# Mutations in a minibinder against holo-[acyl-carrier-protein] synthase

The target was holo-[acyl-carrier-protein] synthase from Actinomycetes.

Target sequence: MGVLGMGVDLVHVPSFAEGLTRPGSTFAASVFTVGERATATRRGLAGDALHRFLAGRWAVKEAVVKAWSQALYGSPPPIPRDELDWRDIEVVADAWGRVAVTFHGRVAESEIWPAEKFHVSISHDGEHAIATAMLSD

Starting binder sequence: HHNDEEYLRILEQGMARARAKAKQAAAAGDWDATDRYQQQLDLLWHIADLLKKDPEKALRQVSEMTDEQLEKAVRVAAEMGDDDLIEFFRRNH

Folding the sequences together gives this model.
Amino acid sequence: MGVLGMGVDLVHVPSFAEGLTRPGSTFAASVFTVGERATATRRGLAGDALHRFLAGRWAVKEAVVKAWSQALYGSPPPIPRDELDWRDIEVVADAWGRVAVTFHGRVAESEIWPAEKFHVSISHDGEHAIATAMLSD
Amino acid sequence: HHNDEEYLRILEQGMARARAKAKQAAAAGDWDATDRYQQQLDLLWHIADLLKKDPEKALRQVSEMTDEQLEKAVRVAAEMGDDDLIEFFRRNH
């Protein structure tokens, strides 16, 4: 068993929220899946609580991309960054609040590692969300 | 065993309480409490959703919770003042 790649992403929630709520922004629609939005709606999230939740999900997506990028050190990325659909990396949670990722579309089809090989975690403290991703063989 | 409609009412009332508690905690900036109540809400939603589709599987998942998972769920239900929910977890585990 080995670690093929690791990723970490730290998100300052207020700065993330400013980018999310800027008039004319399409960022939320381009990054978050119907499933992720449905979870937020079911929880009744609004304001700071919504921004905190979305920042955590965003941090996971970034950490995952960093983990697989590290595992491919020296090789071209399988999906150019400007072609990546962030909704193809969906952050889900089980009934007990443990987070995981599932892949869709081009990410699922690209023959990178299956989602089950990415081990992810989120933490919040103060005004920050942090996520880690570890890719195992 | 068989009070699927009553169990759904208990779960839905628990979800409403958890949502309200999470909102109160978030307004107070208590993010640890916010997270506990949101996690409780997610758990109850999953059980309720499964109960509508496959009651035997829903109750089996409750019965298969670890002692640690059950203790946490009951403690959060007690923090919410939800005696019916405490009884639901204890009766079905």

All structures and binding outcomes here were computed rather than measured, so experiments might show otherwise.

## Design 1: L41D

With L41D in place, predicted binding was far weaker than for the starting binder, which remained the current lead. In the binder's helix 2, L41 had rested against target R43, but the variant could not be placed reliably. Although its charge complements arginine, aspartate may have been too short to replace that packing.

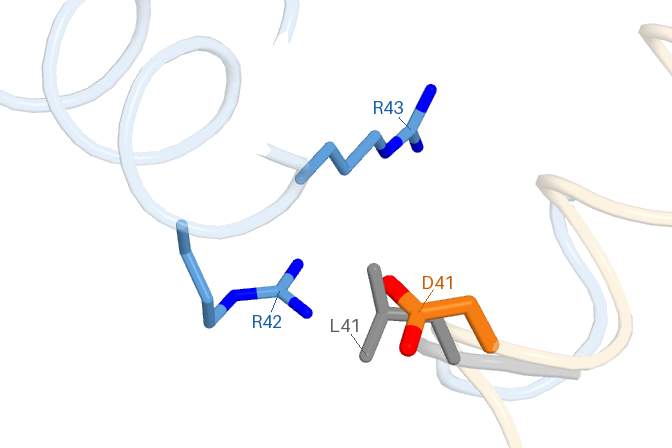
Binder mutation L41D is shown near target R42 and R43, with the old side chain gray, the new one orange and target residues blue. Here and below, any dashes link polar atoms that lie close in one sampled model; only those that persist from model to model count as bonds in the text.

## Design 2: D42I

The D42I variant was expected to bind far less tightly than the current lead. Binder D42, in helix 2, had formed salt bridges with target R42 and R43. Isoleucine has no charge to pair with either, which probably explains why no dependable complex emerged.

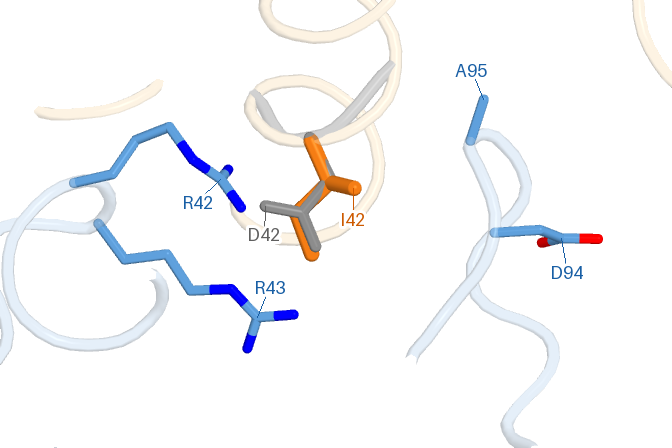
The D42I variant is overlaid on the earlier pose beside target R42, R43, D94 and A95.

## Design 3: L41Q

L41Q gave a binder predicted to be about as tight as the current lead, and was not kept. Glutamine preserved the packing on target R43 and added a hydrogen bond to the backbone of target R42, while binder L43 lost contact with target W96. Gain and loss may have cancelled. Polarity alone therefore seemed an unlikely reason for the aspartate result.

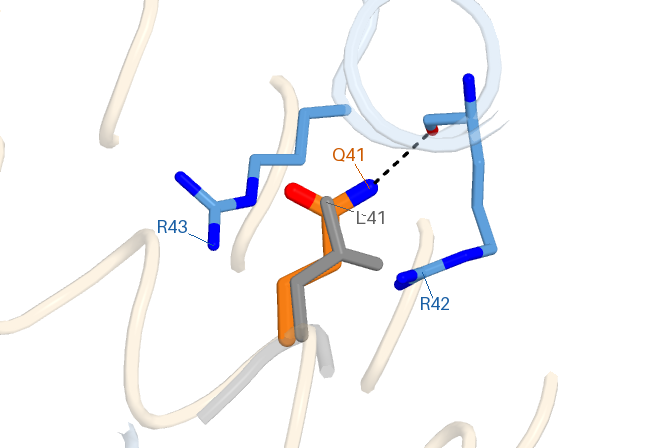
Binder mutation L41Q is shown beside target R42 and R43.

## Design 4: R19N

The predictions placed R19N far below the current lead. From helix 1, binder R19 had hydrogen-bonded to the backbone of target R42 and lain against target R43. The much shorter asparagine presumably could not span that gap, and the variant's position on the target was uncertain.

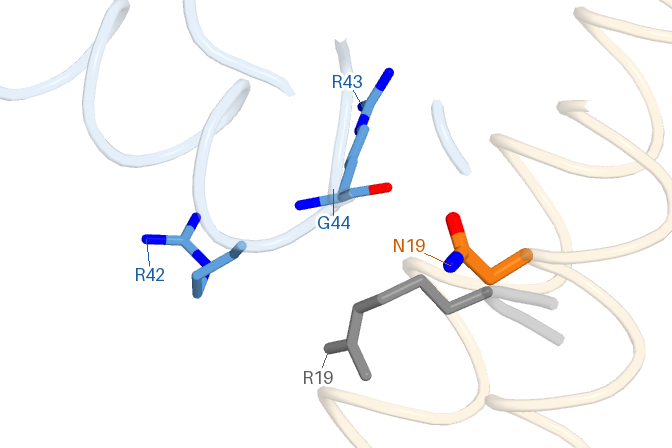
Binder mutation R19N is shown with target R42, R43 and G44.

## Design 5: W45E

W45E was predicted to be a large setback. Binder W45, in helix 2, had packed against target R42, whereas the variant had no well-defined binding mode. A broad aromatic face may suit this arginine better than an opposite charge does.

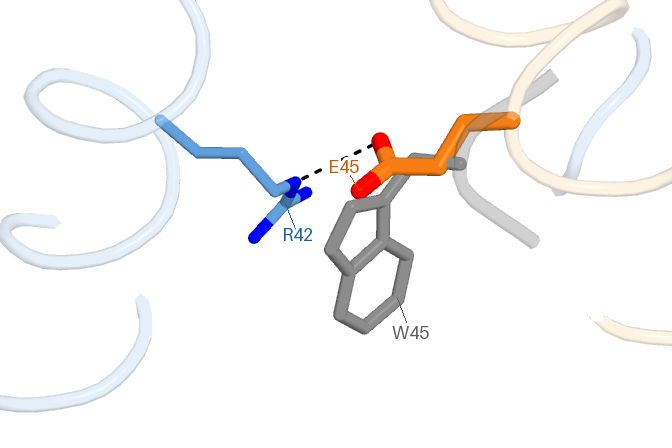
Binder mutation W45E is shown next to target R42.

## Design 6: D35G

Under D35G, modelled binding was much worse. Binder D35 had made a salt bridge with target R52, and the variant gave no reliable complex. Glycine removes the charge and also tends to destabilize helices, so a loosened helix 2 may have contributed.

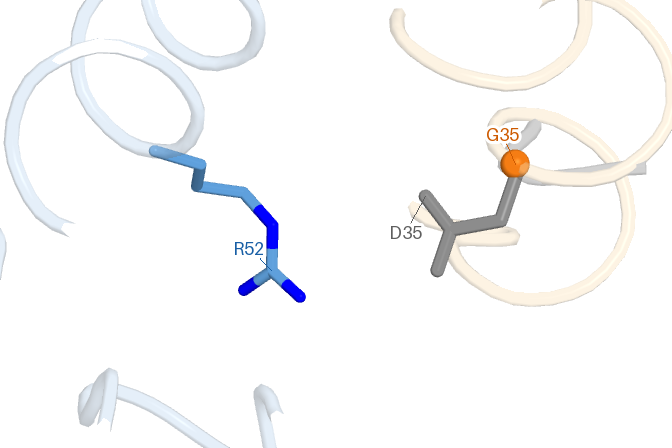
Binder mutation D35G is shown next to target R52.

## Design 7: L43M

With L43M in place, computed binding was about the same as for the current lead, and leucine was retained. Binder L43, in helix 2, had packed against target W96, while methionine only grazed target A95. This suggested that the leucine contact contributed little.

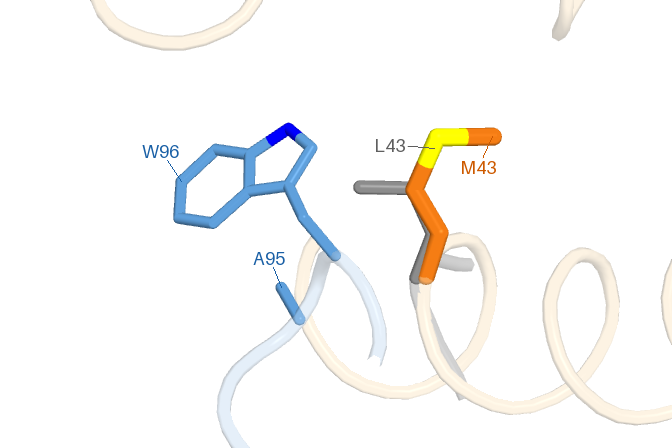
Binder mutation L43M is shown with target A95 and W96.

## Design 8: Q69L

The Q69L variant was expected to bind much less tightly than the current lead. Binder Q69, in helix 4, had rested on target W96. Leucine might seem a natural partner for tryptophan, yet the variant could not be positioned with confidence. Its branched shape may have fitted poorly.

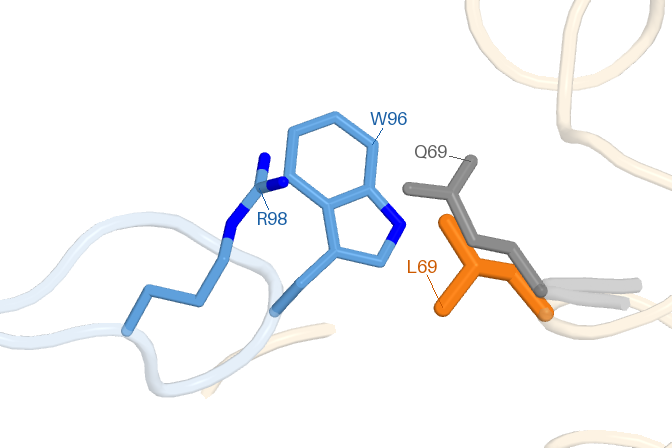
Binder mutation Q69L is shown near target W96 and R98.

## Design 9: W31F

W31F produced a binder predicted to be far looser than the current lead. Binder W31, in helix 2, had lain across target D48, A49 and R52. The variant's placement was uncertain, perhaps because phenylalanine's single ring could not cover the same patch.

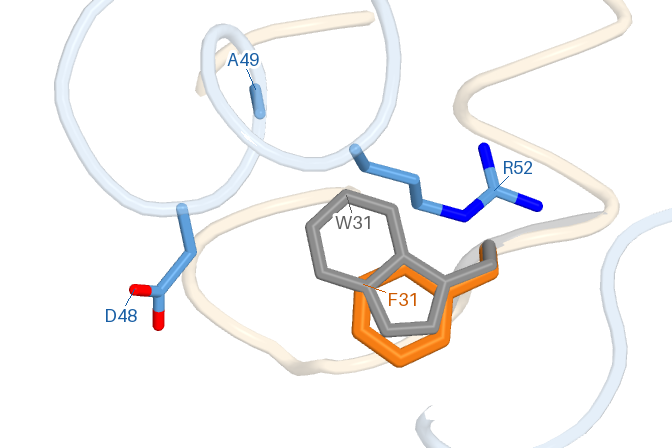
The W31F variant is overlaid on the earlier pose beside target D48, A49 and R52.

## Design 10: W31V

The calculations ranked W31V far below the current lead. No trustworthy arrangement replaced the tryptophan's contacts with target D48, A49 and R52. Valine is smaller still than phenylalanine, so the result again pointed to a need for a large surface.

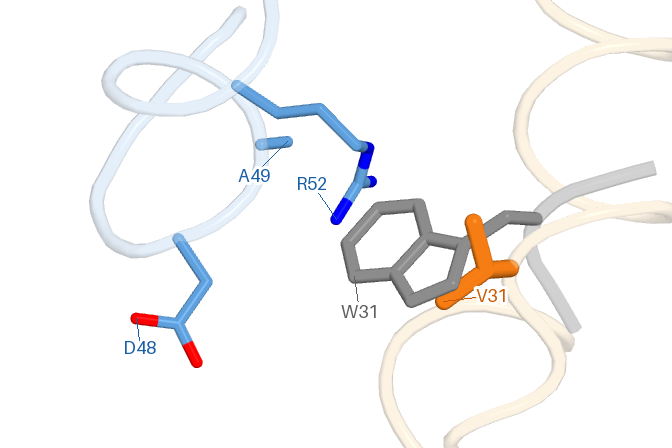
Binder mutation W31V is shown with target D48, A49 and R52.

## Design 11: Q39N

Q39N was a predicted setback relative to the current lead. Binder Q39, in helix 2, had only brushed target A95, yet shortening it by one methylene group left the complex ill defined. So slight a contact did not explain the loss.

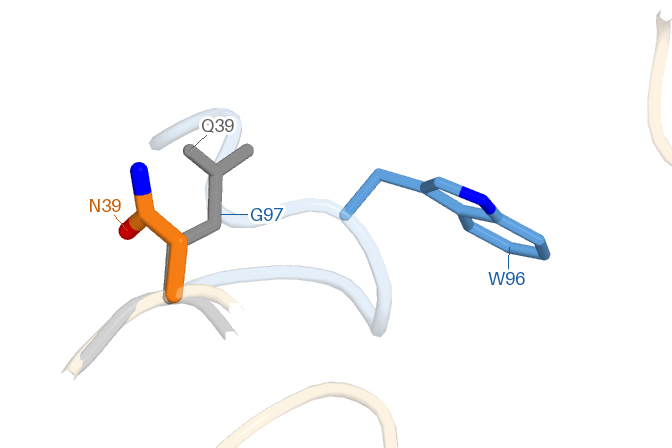
Binder mutation Q39N is shown near target W96 and G97.

## Design 12: Q69I

Under Q69I, predicted binding was worse than for the current lead. Glutamine's packing against target W96 gave way to an uncertain binding mode. Isoleucine, like leucine, is hydrophobic and branched, which strengthened the inference that shape mattered here.

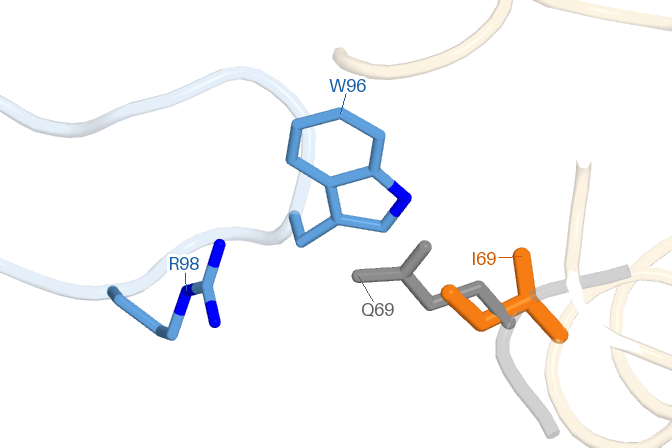
Binder mutation Q69I is shown near target W96 and R98.

## Design 13: L41F

With L41F in place, predicted binding was stronger, and this variant became the current lead. Leucine had packed against target R43 alone, whereas phenylalanine also reached target R42. Elsewhere, binder Q38 lost its packing on target R43, binder D42 its salt bridge to target R42, and binder L43 its contact with target W96. Aromatic rings pack well against arginine, and that gain apparently outweighed the losses.

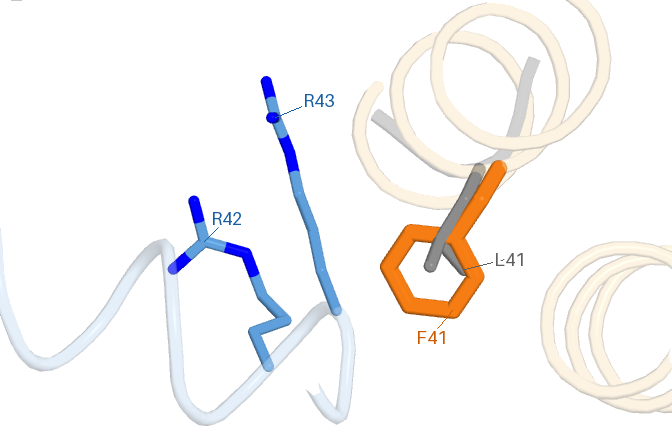
Binder mutation L41F is shown beside target R42 and R43.

## Design 14: A26L

The A26L variant was expected to bind far less tightly than the current lead, which now carried L41F. Binder A26, in helix 1, had just reached target A49. Leucine may have been too bulky for the space, although the predicted complex was too uncertain to confirm a clash.

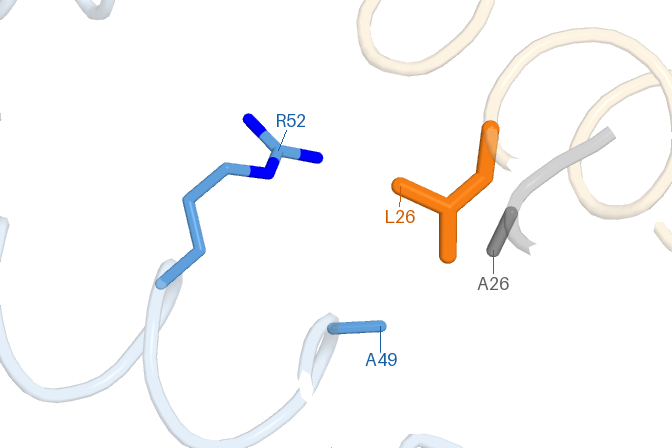
Binder mutation A26L is shown with target A49 and R52.

## Design 15: Q38L

Q38L yielded a binder predicted to be tighter than the current lead, so L41F+Q38L was carried forward. In helix 2, binder Q38 had only skimmed target R43 and L45, while leucine packed against both. A nonpolar side chain probably better matched the target's leucine and the hydrocarbon stem of its arginine.

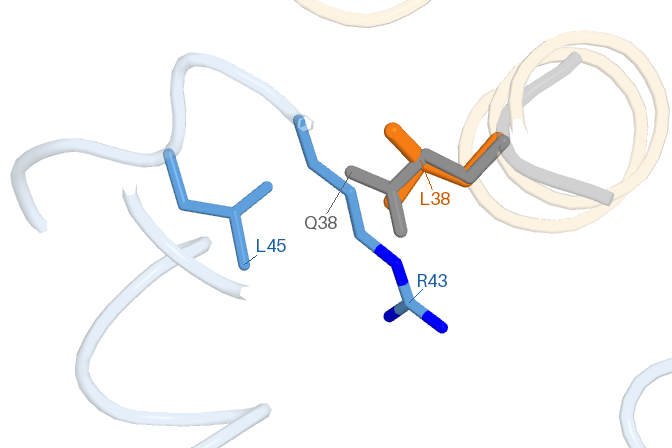
Binder mutation Q38L is shown beside target R43 and L45.

## Design 16: Q69M

The predictions put Q69M about level with the current lead, and it was not adopted. Methionine rested on target W96 as glutamine had. Both are long and flexible, which may be what leucine and isoleucine lacked, though those were tested in the starting binder.

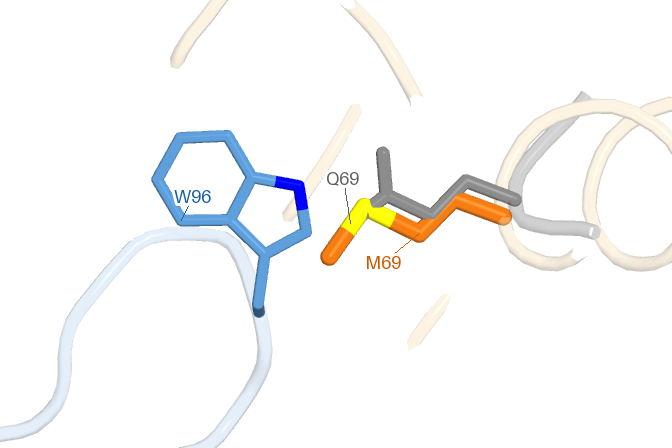
Binder mutation Q69M is shown next to target W96.

## Design 17: W31Y

W31Y was computed to be a major setback from the current lead. Tryptophan had covered target D48, A49 and R52, but the tyrosine variant had no convincing placement. A single ring, even with a hydroxyl group, apparently could not stand in for the fused rings of tryptophan.

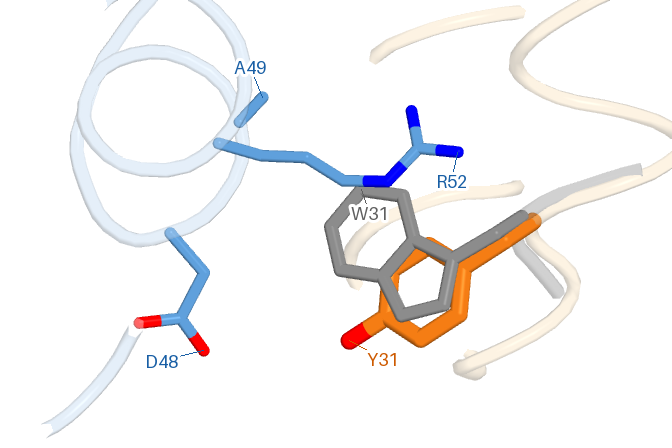
The W31Y variant is overlaid on the earlier pose beside target D48, A49 and R52.

## Design 18: Q61F

Under Q61F, modelled binding was better, and the mutation joined the current lead. Binder Q61, in helix 3, had made no consistent contact with the target, whereas phenylalanine packed against target W96. The gain probably came from extending the interface with an aromatic pairing.

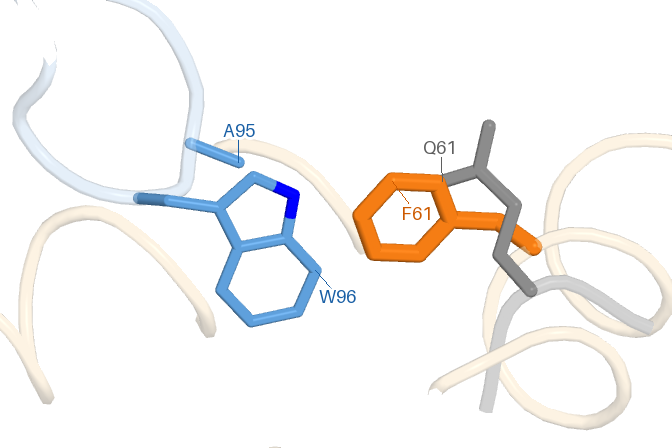
Binder mutation Q61F is shown with target A95 and W96.

## Design 19: K23Q

With K23Q in place, predicted binding roughly matched that of the current lead, and lysine was retained. Binder K23, in helix 1, had lacked a stable target contact, while glutamine hydrogen-bonded to the backbone of target G44. The new bond may merely have replaced one with water.

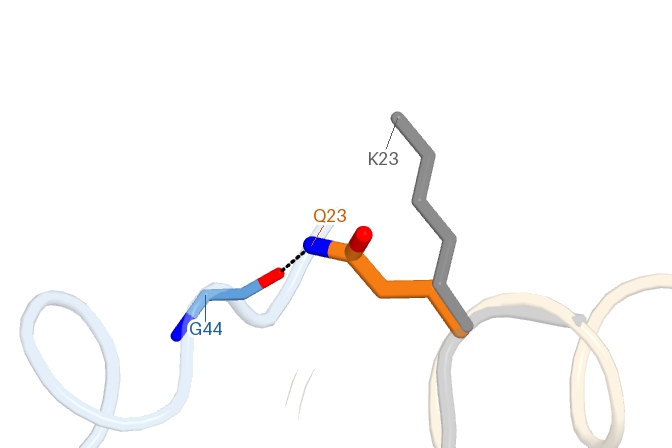
Binder mutation K23Q is shown next to target G44.

## L41F+Q38L+Q61F

The best design overall was L41F+Q38L+Q61F. Its predicted binding was far better than that of the starting binder, and its interface was modelled with confidence.

Final binder sequence: HHNDEEYLRILEQGMARARAKAKQAAAAGDWDATDRYLQQFDLLWHIADLLKKDPEKALRFVSEMTDEQLEKAVRVAAEMGDDDLIEFFRRNH

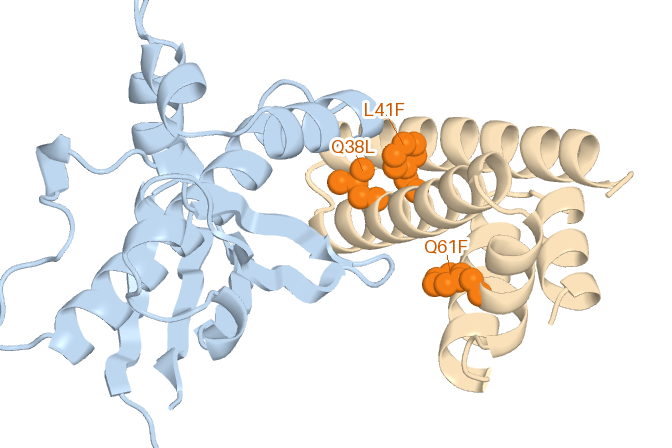
The whole final complex is shown with the target pale blue, the binder pale orange and the side chains changed by L41F+Q38L+Q61F as orange spheres.

The predictions favored a binder that met the target's arginines with both charge and broad packing surfaces, mostly from helix 2. Around target R42 and R43, this meant aromatic binder residues F41 and W45, an acidic D42 paired with target R43, and a long R19 reaching the target backbone. Nonpolar binder L38 bridged target R43 and L45. At target R52, the preferred binder residues were the acidic D35 and the large W31, which also covered target D48 and A49.

Target W96, in a loop, provided another anchor. Binder Q39, L43, F61, M65 and Q69 gathered around it, with Q39 also bonding to its backbone, and binder H46 rested on target A95. Here the predictions favored an aromatic ring at binder position 61, glutamine over asparagine at 39, and a flexible glutamine or methionine at 69.

The binder changes they disfavored were removing the acids at 35 and 42, shrinking R19 or W31, placing an acid at 41 or 45, enlarging A26 to leucine, and putting a branched hydrophobic residue at 69.